The target is a ribonuclease, an RNA-cleaving enzyme, from Planctomycetota; the sequence shown may be a single domain of it.

Target sequence: MPPDLIINVDGGSRGNPGPAATGIIIATPDGIEILTRGEFIGEATNNVAEYRALIDALNRAPDYLRKVAAPELEVRSDSELLVKQMKGEYRIKNAGLKPLAIEAQRLMKAFRKVTFVHIYREANERADKLCNRAMNTRGVVEELD

The binder is a 63-residue minibinder that meets it with two helices.

Starting sequence: MTKAQRRQRLANLYRKMKRTIRERRREMRRRGLEDDPRAIAALNRLYDIQGYILIQLLQVIRQ

Computed backbone of the complex, before any changes:
């Protein structure tokens, strides 16, 4: 069965840690973009920004699924670490990442299933653009023109 | 109408609503109405319509 929503997440920083932002896209399986959002999050490491993007997407996705019984998500990320950690394939040793992974796992309970897929950054260009524009403006970006 | 045709029509309608909302938000910014309760209520009605279209689209895709 295809997922009900496909979600692209991206996080990044300029420096590690450094000025950081998130980028998320929530779309239908057919590729219709429901939500596009970039957000500046202040100082963070790259991995913290990646997790913050995931958390932001998981917080927002239920709003689009109110009438969908037993909703299923597919989360796409170009962070191999995030994907493997959320799939339980890598242990989370980092004290800064553990609380974020726990929060993401808590938020996932709103869905019947959340599947994580590692993609290459070339396939994540639009989420990356949102992230970079949020970093440049130091604010919230809701559209790509 | 076939399922594929209904799916495409709903997708087109969703995209049109996205453009309408984007234009309304830009206009609200230009006129300084982002905190105006009447402008917010009108914008929220557009979001409600868009949400209804999305529900129909997700149901058709699921079929």
């Amino acid at each position: 069965m295809p997922p009900d929503l496909i979600i692209n997440v991206d996080g990044g920083s300029r420096g590690n840690p450094g000025p950081a932002a998130t980028g998320i896209i929530i779309a239908t399986p057919d590729g219709i973009e429901i939500l596009t959002r970039g957000e500046f999050i202040g100082e963070a490491t790259n991995n913290v920004a990646e997790y913050r993007a995931l958390i932001d997407a998981l917080n927002r996705a239920p709003d689009y699924l109110r009438k969908v019984a037993a909703p299923e998500l597919e989360v796409r990320s170009d962070s191999e670490l995030l994907v493997k950690q959320m799939k339980g394939e890598y242990r989370i040793k980092n004290a800064g990442l553990k609380p974020l992974a726990i929060e993401a796992q808590r938020l996932m309970k709103a869905f019947r299933k959340v599947t994580f897929v590692h993609i290459y950054r070339e396939a994540n260009e639009r989420a990356d653009k949102l992230c970079n524009r949020a970093m440049n403006t130091r604010g919230v970006v809701e559209e790509l023109d | 109408m076939t399922k594929a045709q209904r799916r495409q029509r709903l997708a087109n309608l969703y995209r049109k609503m996205k453009r309408t909302i984007r234009e309304r938000r830009r206009e609200m910014r230009r006129r300084g109405l982002e905190d105006d309760p009447r402008a917010i209520a009108a914008l929220n009605r557009l979001y409600d319509i868009q949400g209804y279209i999305l529900i129909q689209l997700l149901q058709v895709i699921r079929q």

The site combines nonpolar and aromatic target side chains, including I32, I34 and Y64, with acidic loop residues such as D4 and D30. All structures and outcomes here are computed, and no binder was made or assayed. Each design edits the best binder so far, called the baseline, and is compared with it.

## Design 1

Y14W, L54Y and L57V are predicted to be severely damaging. In the baseline, binder Y14 rests on target I32 and I34, binder L54 rests on target I34 and Y64, and binder L57 only grazes the surface. The variant cannot be placed reliably; its larger rings may crowd the patch.

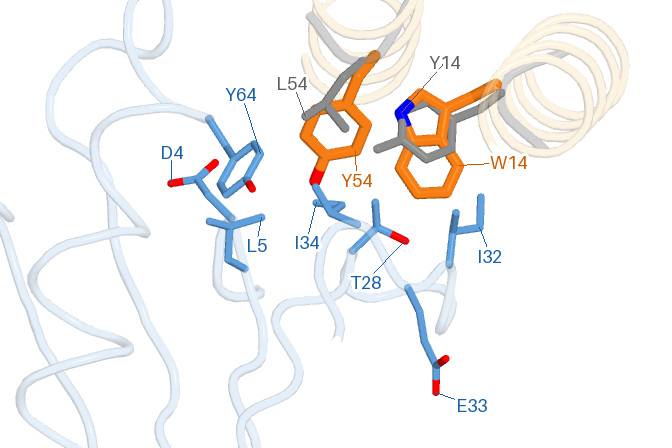
L54Y and Y14W are overlaid on the baseline pose near target I32, I34 and Y64, with old side chains gray, new ones orange and target residues blue. Here and below, any dashes link polar atoms that lie close in one sampled model; the text counts only contacts that most of the models share.

## Design 2

With A11S and L54F, predicted affinity is much lower. Serine puts a hydroxyl where alanine meets target I32, while phenylalanine adds bulk near target I34 and Y64. No dependable pose emerges, and either edit could be responsible.

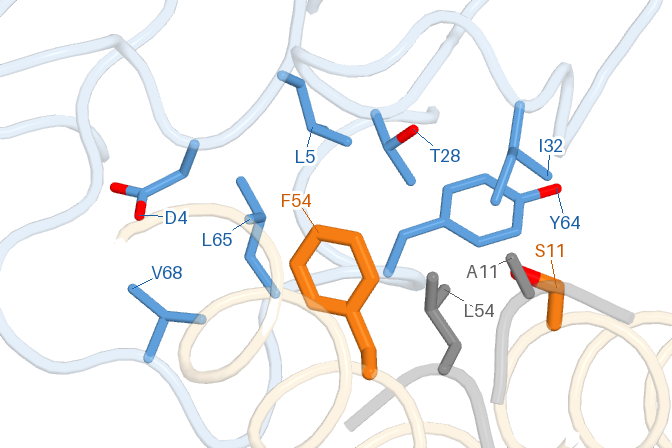
L54F and A11S are shown with target L5, I32 and Y64.

## Design 3

Predicted affinity decreases with Y14W, R22Q and L54F. The binder shifts: its W14 lies against target I34 and Y64, and its F54 against target L5, L65 and V68. Binder Q22 loses the arginine's contact with target E143, and the salt bridge from binder R25 to target E142 disappears. The larger rings seem to fit at the expense of other contacts.

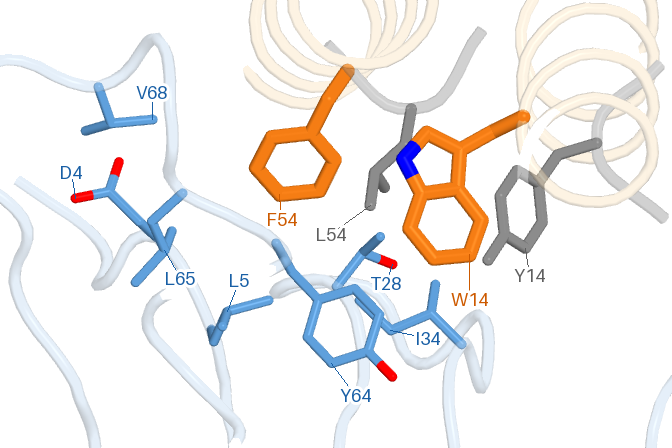
L54F and Y14W appear among target L5, I34, Y64, L65 and V68.

## Design 4

I61H and R62S, at the end of helix 2, are predicted to be strongly deleterious. Binder I61 normally covers target T28, P29 and D30. Binder R62 pairs with target D4 and hydrogen-bonds to the backbone of target A69 and A70. Serine lacks the reach and charge for this, which may explain why no reliable pose remains.

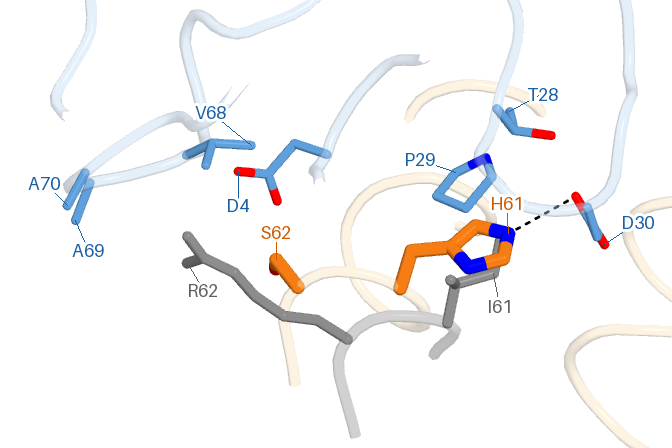
I61H and R62S are shown with target D4, P29, D30, A69 and A70.

## Design 5

With I55D and R62W, predicted affinity decreases sharply. Aspartate replaces a helix 2 isoleucine lying against target K67, and tryptophan cannot reproduce the salt bridge to target D4. Either loss could account for the binder's uncertain placement.

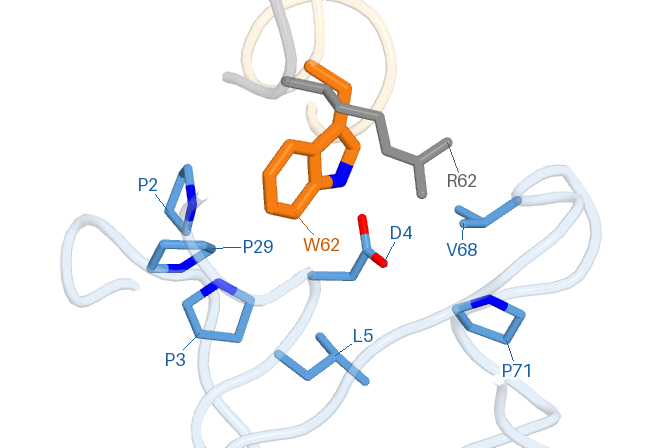
R62W appears beside target D4, P29 and V68.

## Design 6

R25D and L57N are predicted to be highly damaging. The first turns the partner of target E142 into a like charge, and the second puts a polar amide near target T28 and I32. Repulsion is plausible, but there is no trustworthy pose to confirm it.

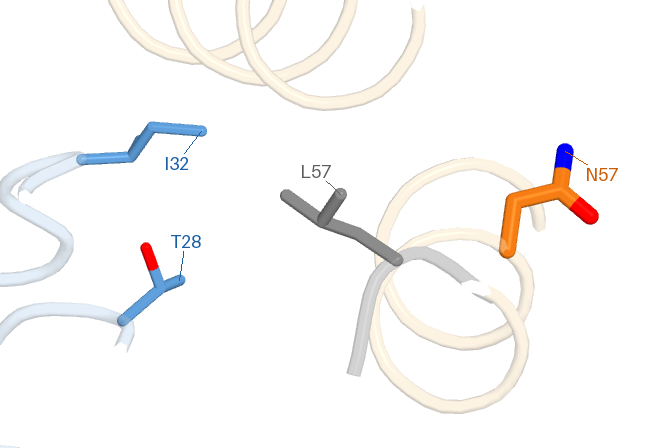
L57N is overlaid on the baseline pose beside target T28 and I32.

## Design 7

Predicted affinity is far lower with L54Y and I55D, and the binding geometry is unresolved. Both edits add polarity where aliphatic side chains meet target I34, Y64 and K67. Aspartate might seem a natural partner for lysine, but lysine also has a long hydrocarbon stem, which may suit isoleucine better.

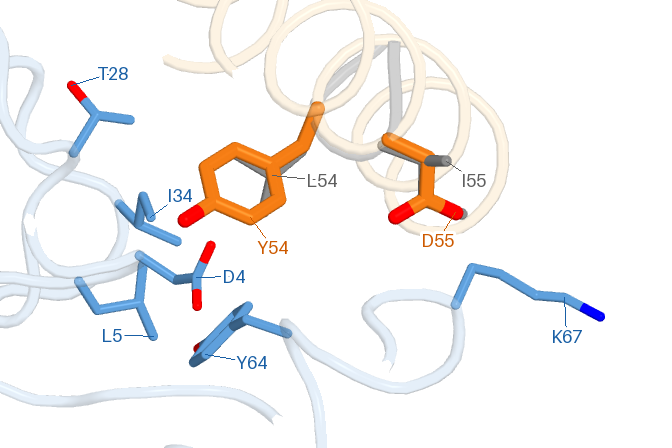
L54Y and I55D are laid onto the baseline pose near target I34, Y64 and K67.

## Design 8

The pair I55L and R62L is predicted to be severely deleterious, leaving no credible pose. The change beside target K67 is conservative, whereas leucine at binder position 62 forfeits both the salt bridge and the hydrogen bonding of arginine. That is the likelier cause, though it is not isolated.

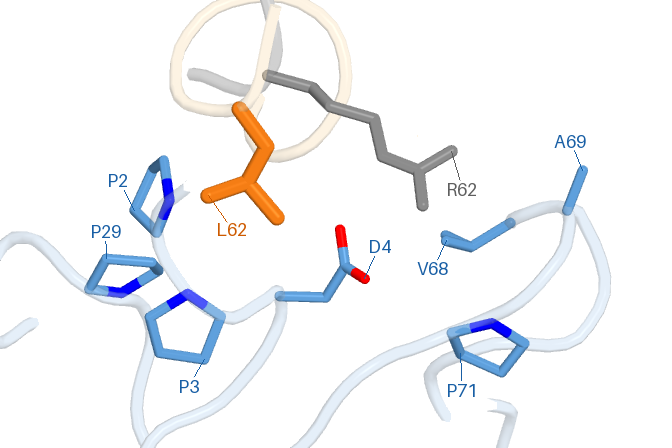
R62L is laid onto the baseline pose near target D4, V68 and A69.

## Design 9

With R7I and R15D in helix 1, predicted affinity decreases steeply. Isoleucine cannot keep the salt bridge to target D30, and aspartate replaces an arginine that brushes target I32. The complex is poorly defined, perhaps because positive charge is lost near an acidic loop.

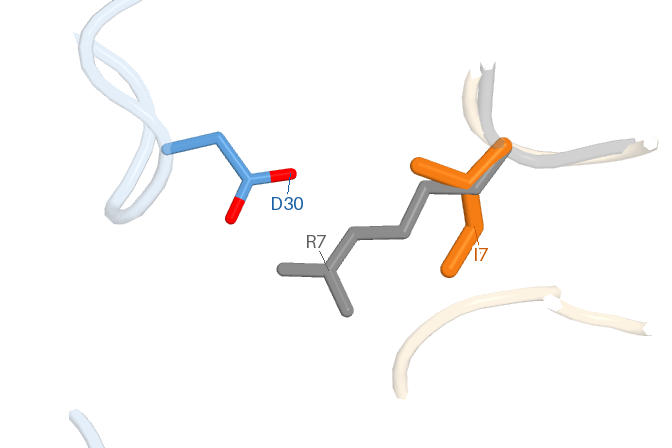
R7I is overlaid on the baseline pose beside target D30.

## Design 10

R30E and Q59L are predicted to be advantageous. Binder position 30, in helix 1, has no lasting contact before or after, and position 59, in helix 2, loses only a glancing touch on target K67. The contacts do not explain the gain. Both edits enter the baseline.

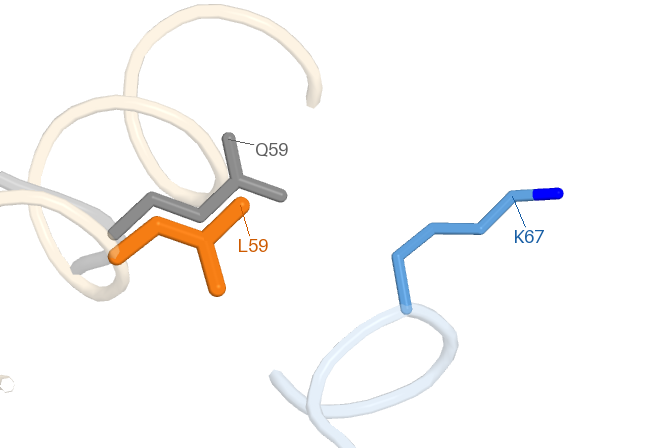
Q59L is shown with target K67.

## Design 11

With R15E, R24L and Q50K, predicted affinity increases. Binder E15 touches target I32 more lightly than the arginine it replaces, while binder positions 24 and 50 make no persistent contact in either form. Again the contacts offer no clear reason. All three edits carry forward.

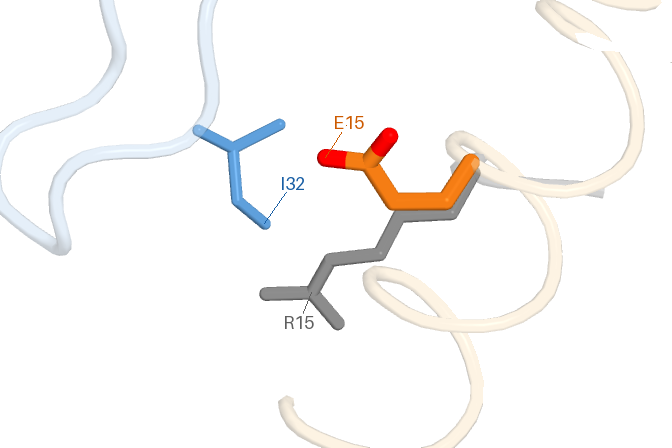
R15E is shown with target I32.

## Design 12

Y47K, G51A and I61H, all in helix 2, are predicted to be deleterious. Binder positions 47 and 51 form no stable contacts. Histidine keeps the isoleucine's contact with target P29 and adds a hydrogen bond to target D30. Elsewhere, binder R25 reaches target L144, while binder R22 leaves target E143. A new hydrogen bond does not guarantee a better design.

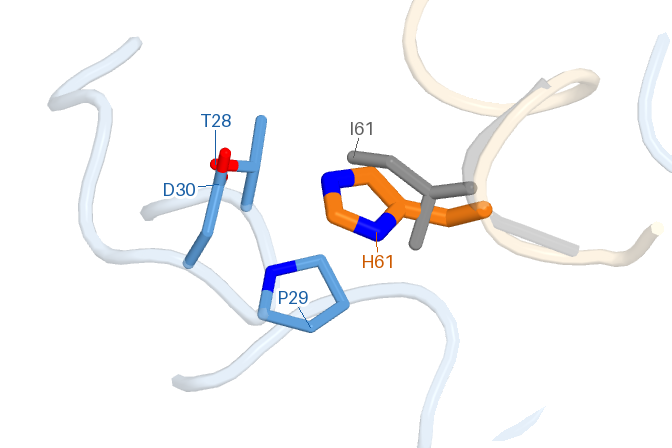
I61H appears beside target T28, P29 and D30.

## Design 13

Predicted affinity is lower with T2S, Y47K and I61H. Binder S2 and K47, like the residues they replace, have no regular target partner. Binder H61 rests on target P29 without the hydrogen bond, and binder R22 again loses target E143.

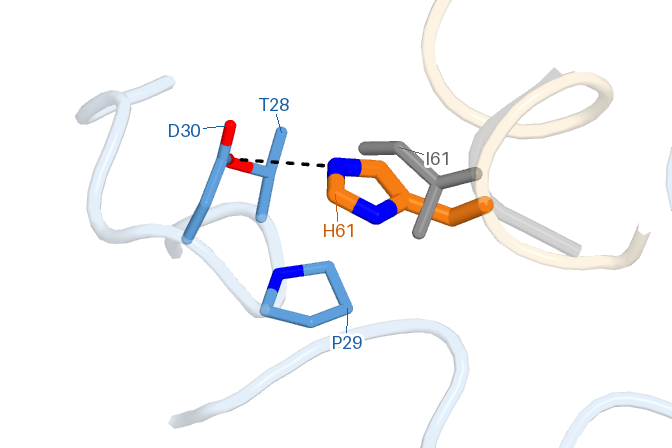
Target T28, P29 and D30 are drawn with I61H.

## Design 14

Combining Y47K, I53T and I61H is predicted to be damaging. Binder positions 47 and 53 stay unengaged, binder H61 hydrogen-bonds to target D30, and the contact with target E143 is lost. The recurring edits look more suspect than I53T.

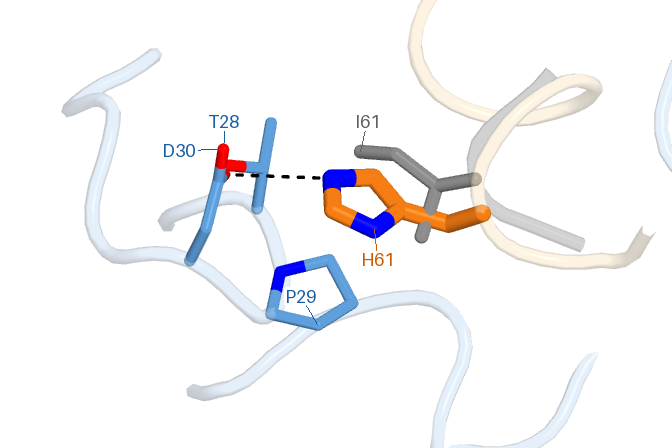
I61H is shown near target T28, P29 and D30.

## Design 15

With Y47K and I61H alone, predicted affinity decreases. Binder K47 now touches target D145 and binder H61 bonds to target D30, but binder R22 leaves target E143. The pair is therefore sufficient for the loss, although this design cannot divide the cost between them.

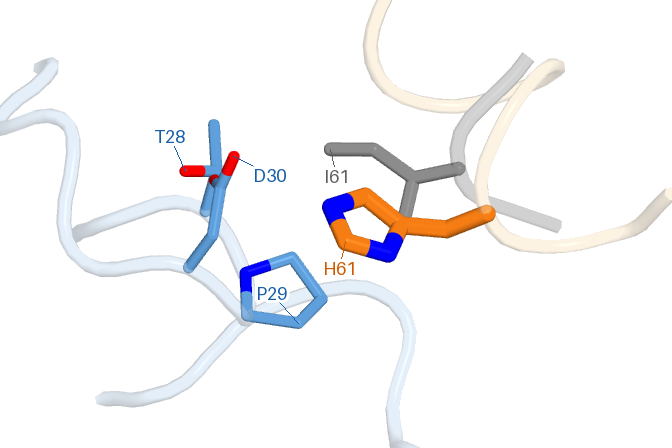
I61H is drawn alongside target T28, P29 and D30.

## Design 16

A11G, Y47K and Y52E are predicted to be beneficial, and they join the baseline. Binder G11 skims target I32 as alanine does, and binder E52 newly grazes target K67. Binder K47 and the previously introduced K50 now form salt bridges with D145, the target's last residue.

This charge pairing plausibly contributes, though no edit is isolated. Binder R22 loses target E143 here too, so that contact seems dispensable. By inference, I61H is the likelier liability in designs 12 to 15.

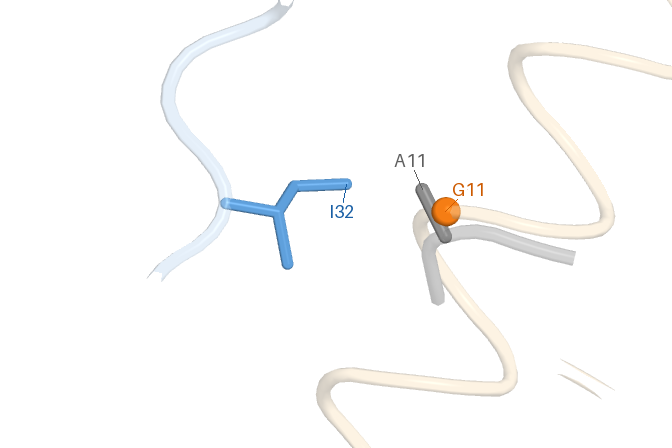
A11G is shown with target I32.

## Design 17

Predicted affinity is much lower with G11R, K18Y and R62W, and no convincing pose forms. Arginine adds bulk beside target I32, tyrosine replaces the lysine bonded to the backbone of target E33, and tryptophan removes the charge facing target D4. Any of these could contribute.

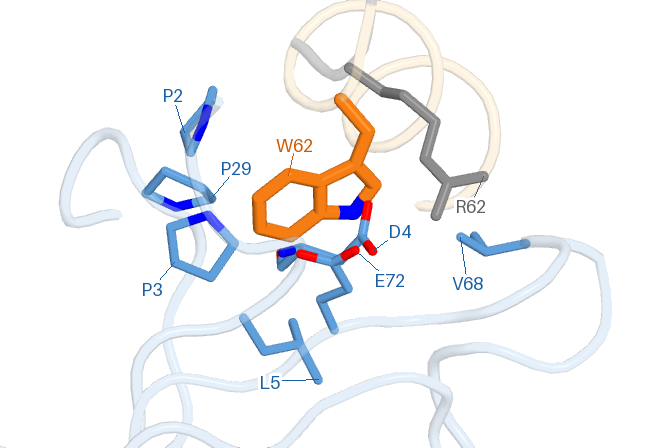
R62W is overlaid on the baseline pose near target D4, P29 and V68.

## Design 18

R22M, K47R and I61S are predicted to be deleterious. Binder position 22 is already unengaged, and binder R47 preserves the salt bridge to target D145. Serine, however, gives up the isoleucine's packing against target P29 and D30. Binder L58 also loses target T28, although binder R62 gains target V68. Poorer coverage of the loop around target P29 is the probable cost.

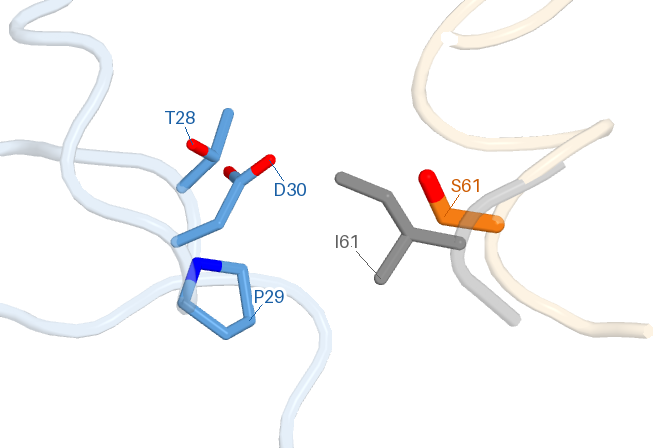
I61S appears beside target T28, P29 and D30.

## What the target wants

The best binder is design 16, with predicted affinity far higher than at the start. It carries A11G, R15E, R24L, R30E, Y47K, Q50K, Y52E and Q59L.

Final sequence: MTKAQRRQRLGNLYEKMKRTIRELRREMRERGLEDDPRAIAALNRLKDIKGEILIQLLLVIRQ

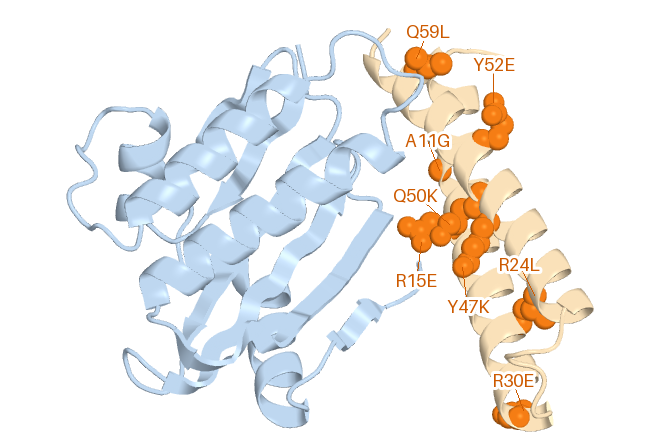
The whole final complex shows the target in pale blue and the binder in pale orange, with side chains that differ from the start as orange spheres.

The predictions favor a largely nonpolar center. Binder Y14 sets an aromatic ring on target I32, and helix 2 supplies aliphatic side chains: L54 against target I34 and Y64, I55 against target K67, L58 against target L5, T28 and V68, and I61 against target P29 and D30.

Around this center they favor long, positively charged side chains. Binder R7 pairs with target D30, binder K18 bonds to the backbone of target E33, and binder R25, K47 and K50 gather at target D145. Binder R62 links target D4 with the backbone of target A69 and A70, and every design replacing it fares far worse.

The predictions disfavor aromatic rings at binder position 54, aspartate at 55, histidine or serine at 61, and removal of the basic residues that form salt bridges. Each of these changes appears only alongside other edits, so their individual costs remain inferences.